# Residue swaps in a minibinder against dihydrofolate reductase

The target was dihydrofolate reductase from Bacilli.

Target sequence: MLAYVWAEDENRLIGKGDALPWRLPADVAFFKKITMRGDIVTGRKTYETIPNRPLPGRKNIVLTTRQDYEAPGAIVVHSKEEILELERNGDEDLYIIGGAVLFKMFEDEVDELYRTVIHKTFDGDTYFDENFDYSKFELVETEKGIVDDKNIYEHTFELWKRK

Starting binder sequence: VFVEIKDKDGKLLGVMDLDNDDFVFSDPLPDVSSYTMTIDPKGKEYVIEVTKDPKNNISVKFKGDVPPEVKKAAEKAVKEQKKFLKSQ

Folding the sequences together gives this model.
Amino acid sequence: MLAYVWAEDENRLIGKGDALPWRLPADVAFFKKITMRGDIVTGRKTYETIPNRPLPGRKNIVLTTRQDYEAPGAIVVHSKEEILELERNGDEDLYIIGGAVLFKMFEDEVDELYRTVIHKTFDGDTYFDENFDYSKFELVETEKGIVDDKNIYEHTFELWKRK
Amino acid sequence: VFVEIKDKDGKLLGVMDLDNDDFVFSDPLPDVSSYTMTIDPKGKEYVIEVTKDPKNNISVKFKGDVPPEVKKAAEKAVKEQKKFLKSQ
Repeated sequence: MLAYVWAEDENRLIGKGDALPWRLPADVAFFKKITMRGDIVTGRKTYETIPNRPLPGRKNIVLTTRQDYEAPGAIVVHSKEEILELERNGDEDLYIIGGAVLFKMFEDEVDELYRTVIHKTFDGDTYFDENFDYSKFELVETEKGIVDDKNIYEHTFELWKRK
Repeated sequence: VFVEIKDKDGKLLGVMDLDNDDFVFSDPLPDVSSYTMTIDPKGKEYVIEVTKDPKNNISVKFKGDVPPEVKKAAEKAVKEQKKFLKSQ
């Protein structure tokens, strides 16, 4: 099974430079909870933004065209088909965590979408694909996030499944 | 600057973020004699025809006048496609 896991604002913003434009520890906890179910798949740029890479407790798979790319403690692959082959032949579900290039390239193959919507608008430079076809998916679960002194933005956790 | 590569049937063959050198291609990248590149610098799309000859020489055909940044993006996208084809 192939899934996406990401957070976006009201305008589908997913990044600003090498970072997220918000701090939301509840989303980090949710991300960990979901991705601990299997292996993570990331593009090179997204992988390089993770300070404590590879993310512990999960196999980290880095997808890059750079044939000599070194990612100690991670597995490096070089094409879309290598990810699909790992999905077919592996024992674990694959969780694509970004970035925008991967989210666009695997749209026709992804089975489940774990989307966090942050109910605010931020400034940034990277967006989730505005042309992504949600009509092929059904929203099956929603959970309103808890707002408190550490989680100051209204947020909703969503699960979509391919029809 | 994002670049999308599609075959004649509209199937997505690759996606490139040229500013961050972040690329994904299908493997194998199909041996096609022509395909389309879509280049989107800051919200305006330019669709460009690309032709590959039997010797893997790639030529680009622009419709009308395009900004220099679009020409530069197309040249970089072609270079990255050639690198990927070579690595297969």

Every structure here, and every gain, loss or unchanged result, was computed rather than measured.

Trial 1. The starting binder, the first reference, received E4S, N20K and S26Q. E4, on strand 1, had formed a salt bridge with target K104. In the loops, N20 had hydrogen-bonded to target R44 and K45, while S26 had grazed target K80, E81 and M105. The predicted effect was strongly negative, and no reliable pose emerged. Removing an acid and adding a lysine near basic target residues probably worsened the charge match.

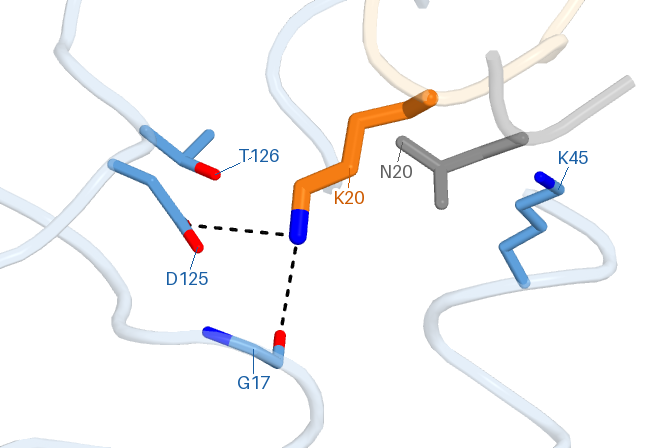
The N20K swap near target G17, K45, D125 and T126, with the old side chain gray, the new one orange and target residues blue. Only one of the repeated predictions is pictured each time, with dashes for its possible hydrogen bonds; the discussion ignores those that don't recur across predictions.

Trial 2. Next came L12I, D22R and S26L. Loop residue L12 had rested against target K104 and M105, D22 on strand 3 had lain against target K45 and V101, and S26 had made only glancing contact. The predicted effect was very negative. The binder could not be placed confidently, plausibly because arginine was repelled by target R44 and K45, although that swap was not isolated.

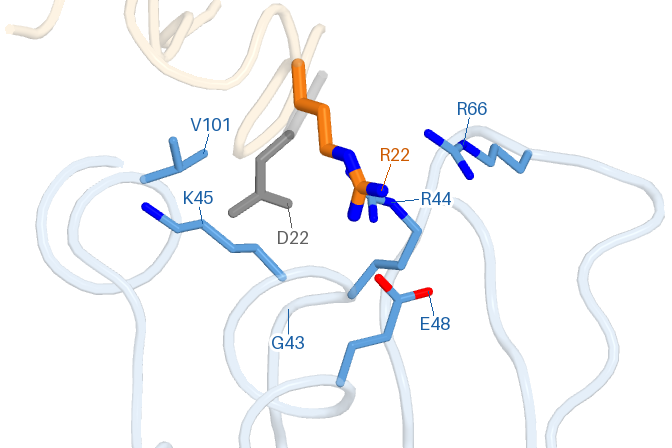
D22R, overlaid on the earlier pose, with target G43, R44, K45, E48, R66 and V101.

Trial 3. D40K reversed the charge of a loop residue that had no consistent target contact. Its predicted effect was positive, and the variant became the reference. K40 only brushed target N131, too little to explain the gain.

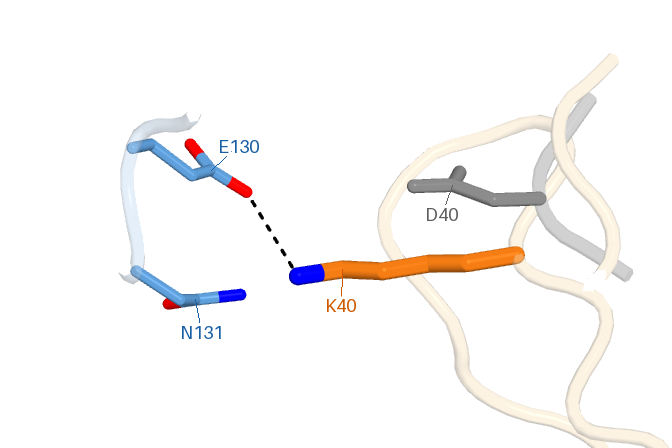
D40K beside target E130 and N131.

Trial 4. L12K, D17W and K40H were combined. L12 had packed against target K104 and M105, D17 on strand 2 had skimmed target V101, and K40 had brushed target N131. A large negative effect was predicted, with no dependable pose. Lysine beside target K104 may have been repelled, or the bulky tryptophan may have crowded target V101.

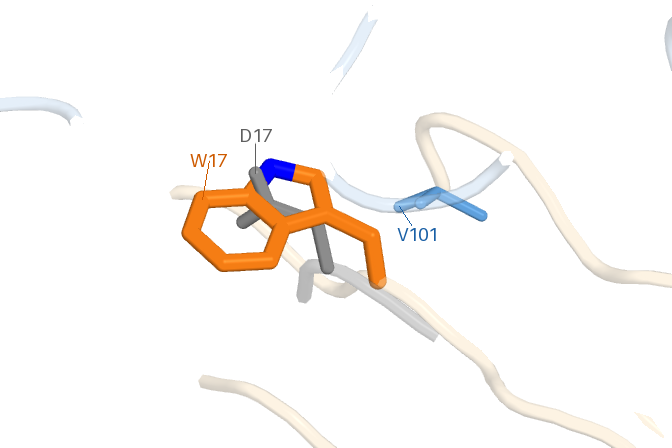
D17W, overlaid on the earlier pose, beside target V101.

Trial 5. The swaps were V1M, D22E and P28D. In the reference, D22 had leaned on target V101, while loop residues V1 and P28 had lacked lasting contacts. The predicted effect was positive, so all three were carried forward. E22 packed against target G43 and V101 and hydrogen-bonded to the backbone of target R44 and K45. M1 remained uninvolved, D28 sat near the like-charged target E81, and binder V24 gained contact with target K80. Glutamate's extra methylene probably let its carboxylate reach the backbone amides, though no variant tested D22E alone.

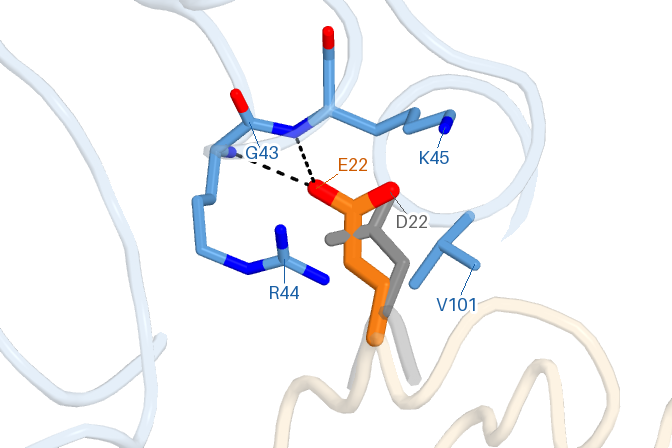
D22E with target G43, R44, K45 and V101.

Trial 6. E4A, G14N and N20T followed. E4 had paired with target K104, G14 on strand 2 had grazed target M105, and N20's backbone had hydrogen-bonded to target R44. Together they had a sharply negative predicted effect and left the pose uncertain. As in trial 1, losing the E4 salt bridge was a suspect, but a side chain at position 14 might also have lacked room.

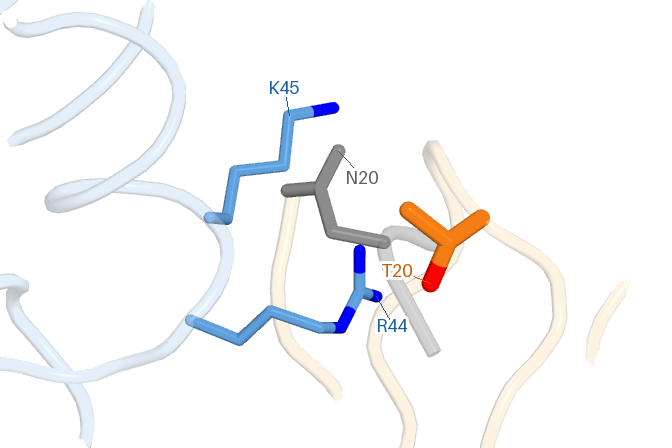
N20T next to target R44 and K45.

Trial 7. This variant carried D21E, D27N and F84D. The backbone of D21, on strand 3, had hydrogen-bonded to target R44. Loop residue D27 had hydrogen-bonded to target S79 and, through its backbone, to target E81, while F84 in the helix had lightly touched target H78. The predicted effect was strongly negative. Yet those hydrogen bonds survived, E21 added a salt bridge with target R66, and D84 grazed target T65. The contacts did not explain the loss; replacing an aromatic ring with a charge may have destabilized the binder's own fold.

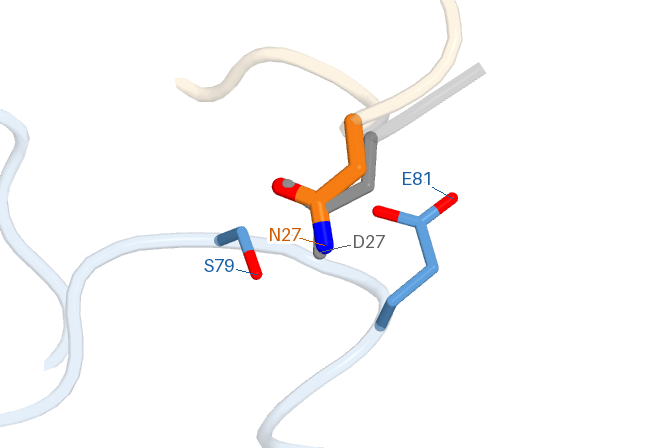
D27N with target S79 and E81.

Trial 8. V24A shortened a strand 3 side chain that had nestled among target L63, K80, V101, L102 and M105. The predicted effect was neutral, and the reference stood. A24 kept only its contact with target M105. Elsewhere, binder S87 gained a hydrogen bond to target Q67, and binder N20 lost its bond to target R44. Valine's broader packing was apparently dispensable, or its loss was offset.

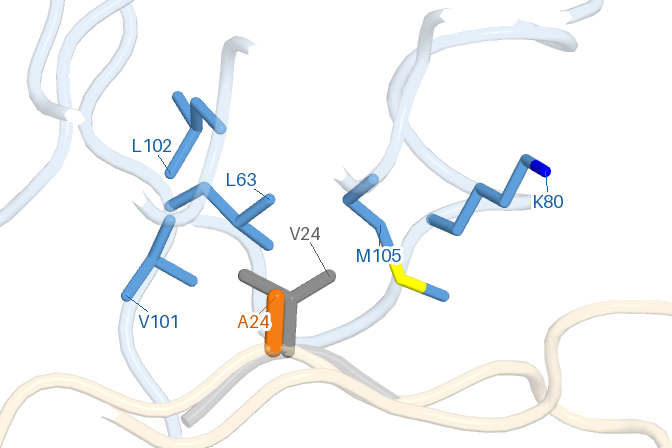
V24A among target L63, K80, V101, L102 and M105.

Trial 9. L13F, E22K and D27K were made together. L13, on strand 2, had skimmed target M105, E22 had held the backbone of target R44 and K45, and D27 had bonded to target S79 and E81. The prediction was a large negative effect, without a trustworthy pose. Lysine's side chain cannot accept hydrogen bonds from backbone amides, so this result, like trial 2, suggested that position 22 suited an acid.

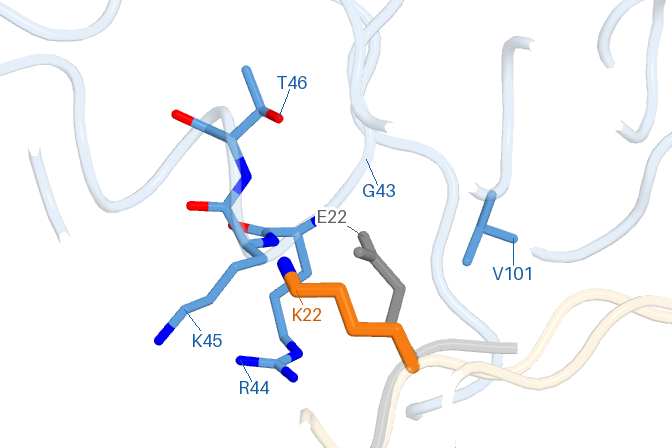
E22K, overlaid on the earlier pose, with target G43, R44, K45, T46 and V101.

Trial 10. L12V, G14A and D27P altered the leucine lying against target K104 and M105, the glycine grazing target M105, and the aspartate bonded to target S79 and E81. Their predicted effect was very negative. The binder shifted: V12 met target K80, A14 had no stable contact, and P27 only brushed target Q67, H78 and S79. Binder F2 and K11 found new contacts, but the E4 salt bridge and the backbone bonds to target R44 disappeared. Proline lacks an amide hydrogen, so it plausibly broke the backbone bond to target E81.

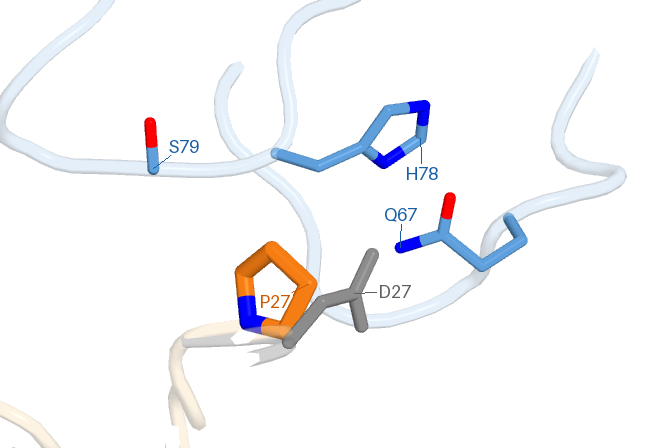
D27P near target Q67, H78 and S79, with the old binder overlaid on the new pose.

Trial 11. The swaps were F2Y, D17E and F25M. F2, on strand 1, had packed against target A100 and V101, and D17 had grazed the latter. F25, on strand 3, had rested on target T65 and shared a backbone hydrogen bond with target K80. A strongly negative effect was predicted, although all three positions kept their contacts. Binder V24 lost target K80, while binder F84 and S87 gained target T65 and Q67, respectively. These small changes left the drop unexplained.

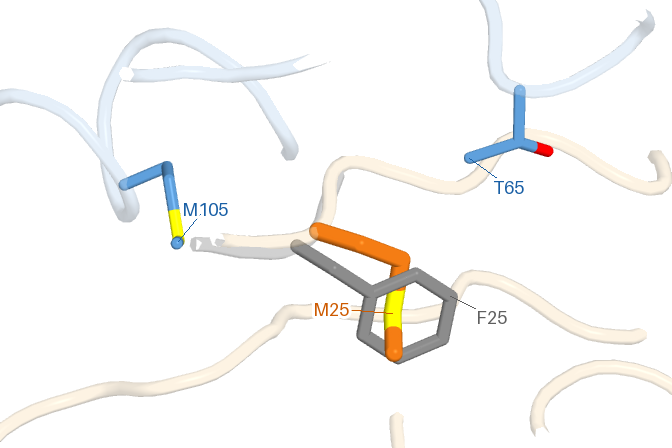
F25M with target T65 and M105.

Trial 12. F23Y added a hydroxyl to a strand 3 ring that had only skirted target T65 and V101. The predicted effect was negligible, and the swap was not kept. Y23 made the same faint contacts, suggesting that the hydroxyl found little to do.

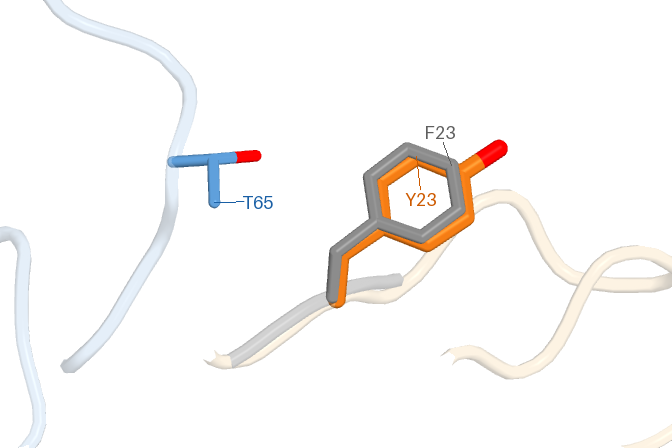
F23Y beside target T65.

Trial 13. K6R, V24A and D27A were combined. K6, on strand 1, had made no regular contact, V24 had sat in the largely hydrophobic patch around target V101 and M105, and D27 had bonded to target S79 and E81 despite sharing the latter's charge. The predicted effect was positive, making this the reference. R6 lay near the like-charged target K104, and A24 reproduced the contact changes of trial 8. A27 lost the bond to target S79 but kept its backbone bond and packing with target E81, and binder E22 gained packing against target K45. Since V24A alone had been neutral, the gain probably involved the other swaps. Relief of repulsion at position 27 was plausible, though D27N had also removed that charge without rescuing trial 7.

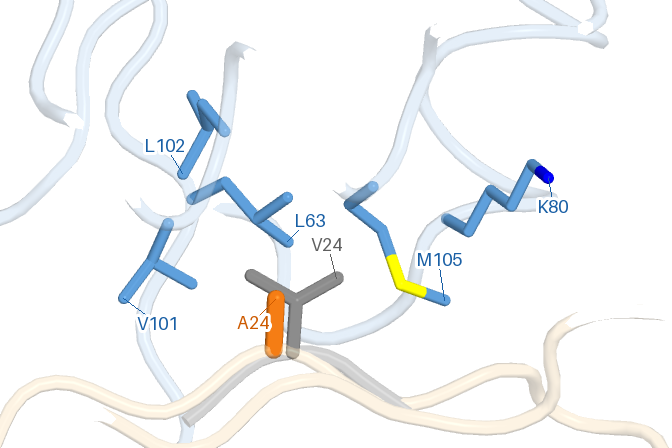
V24A surrounded by target L63, K80, V101, L102 and M105.

Trial 14. L12V alone trimmed the loop residue resting on target K104 and M105. Essentially no effect was predicted, and the reference was retained. V12 packed against target M105 and E107, binder N20 gained a hydrogen bond to target K45, and binder S87 lost its bond to target Q67. A smaller hydrophobic residue seemed adequate, which pointed toward G14A or D27P as the trouble in trial 10.

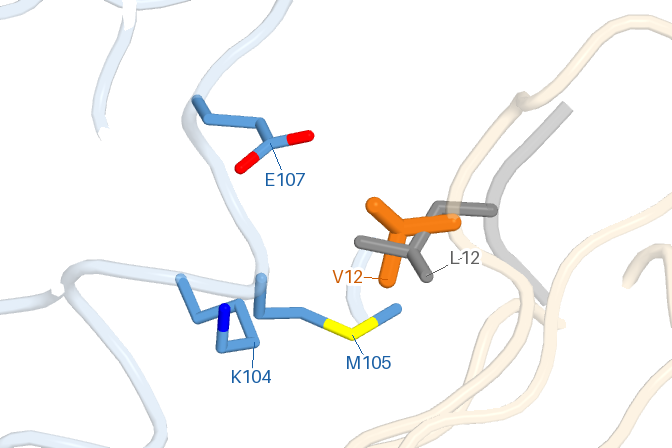
L12V with target K104, M105 and E107.

Trial 15. N20Q lengthened a loop side chain that by then only grazed target R44 and K45. The predicted effect was neutral, leaving the reference unchanged. Q20 touched the same residues just as lightly, so either uncharged amide appeared acceptable.

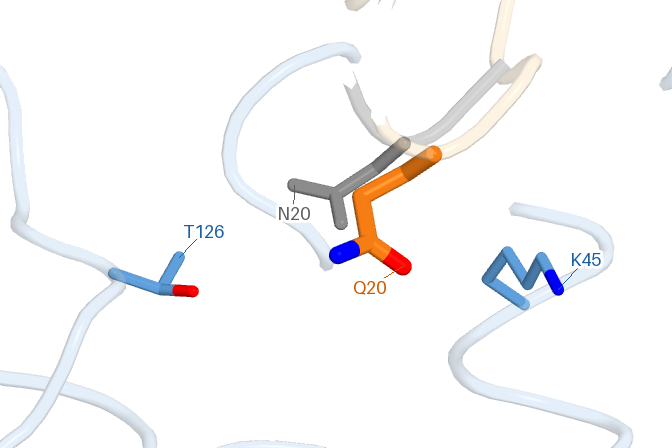
N20Q near target K45 and T126.

The best design came from trial 13 and carried V1M, K6R, D22E, V24A, D27A, P28D and D40K. Relative to the start, their combined predicted effect was strongly positive, and the interface was modelled with confidence.

Final binder sequence: MFVEIRDKDGKLLGVMDLDNDEFAFSADLPDVSSYTMTIKPKGKEYVIEVTKDPKNNISVKFKGDVPPEVKKAAEKAVKEQKKFLKSQ

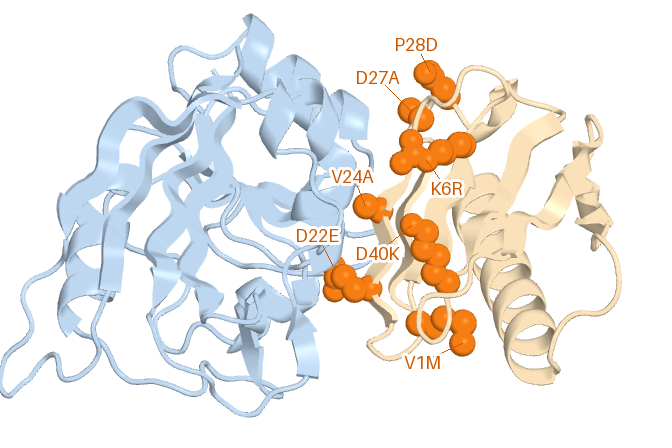
The final complex, with the target pale blue, the binder pale orange and side chains that differ from the start as orange spheres.

The predictions favored a binder with an acid at position 22, preferably a glutamate reaching the backbone of target R44 and K45, and with E4 paired to target K104. Hydrophobic binder residues F2, L12, V15 and A24 covered the target helix bearing A100, V101, K104 and M105, with smaller side chains tolerated at 12 and 24. Backbone hydrogen bonds tied binder positions 21, 25 and 27 to target R44, K80 and E81, respectively, and alanine sufficed at 27. The best design also kept phenylalanines at 25 and 84, against target T65 and S79, and S87 bonded to target Q67. The predictions disfavored variants that removed the acid at 4, put positive charge at 12, 20 or 22, placed proline at 27, or replaced F2, F25 or F84, although each of these warnings came from swaps made in combination.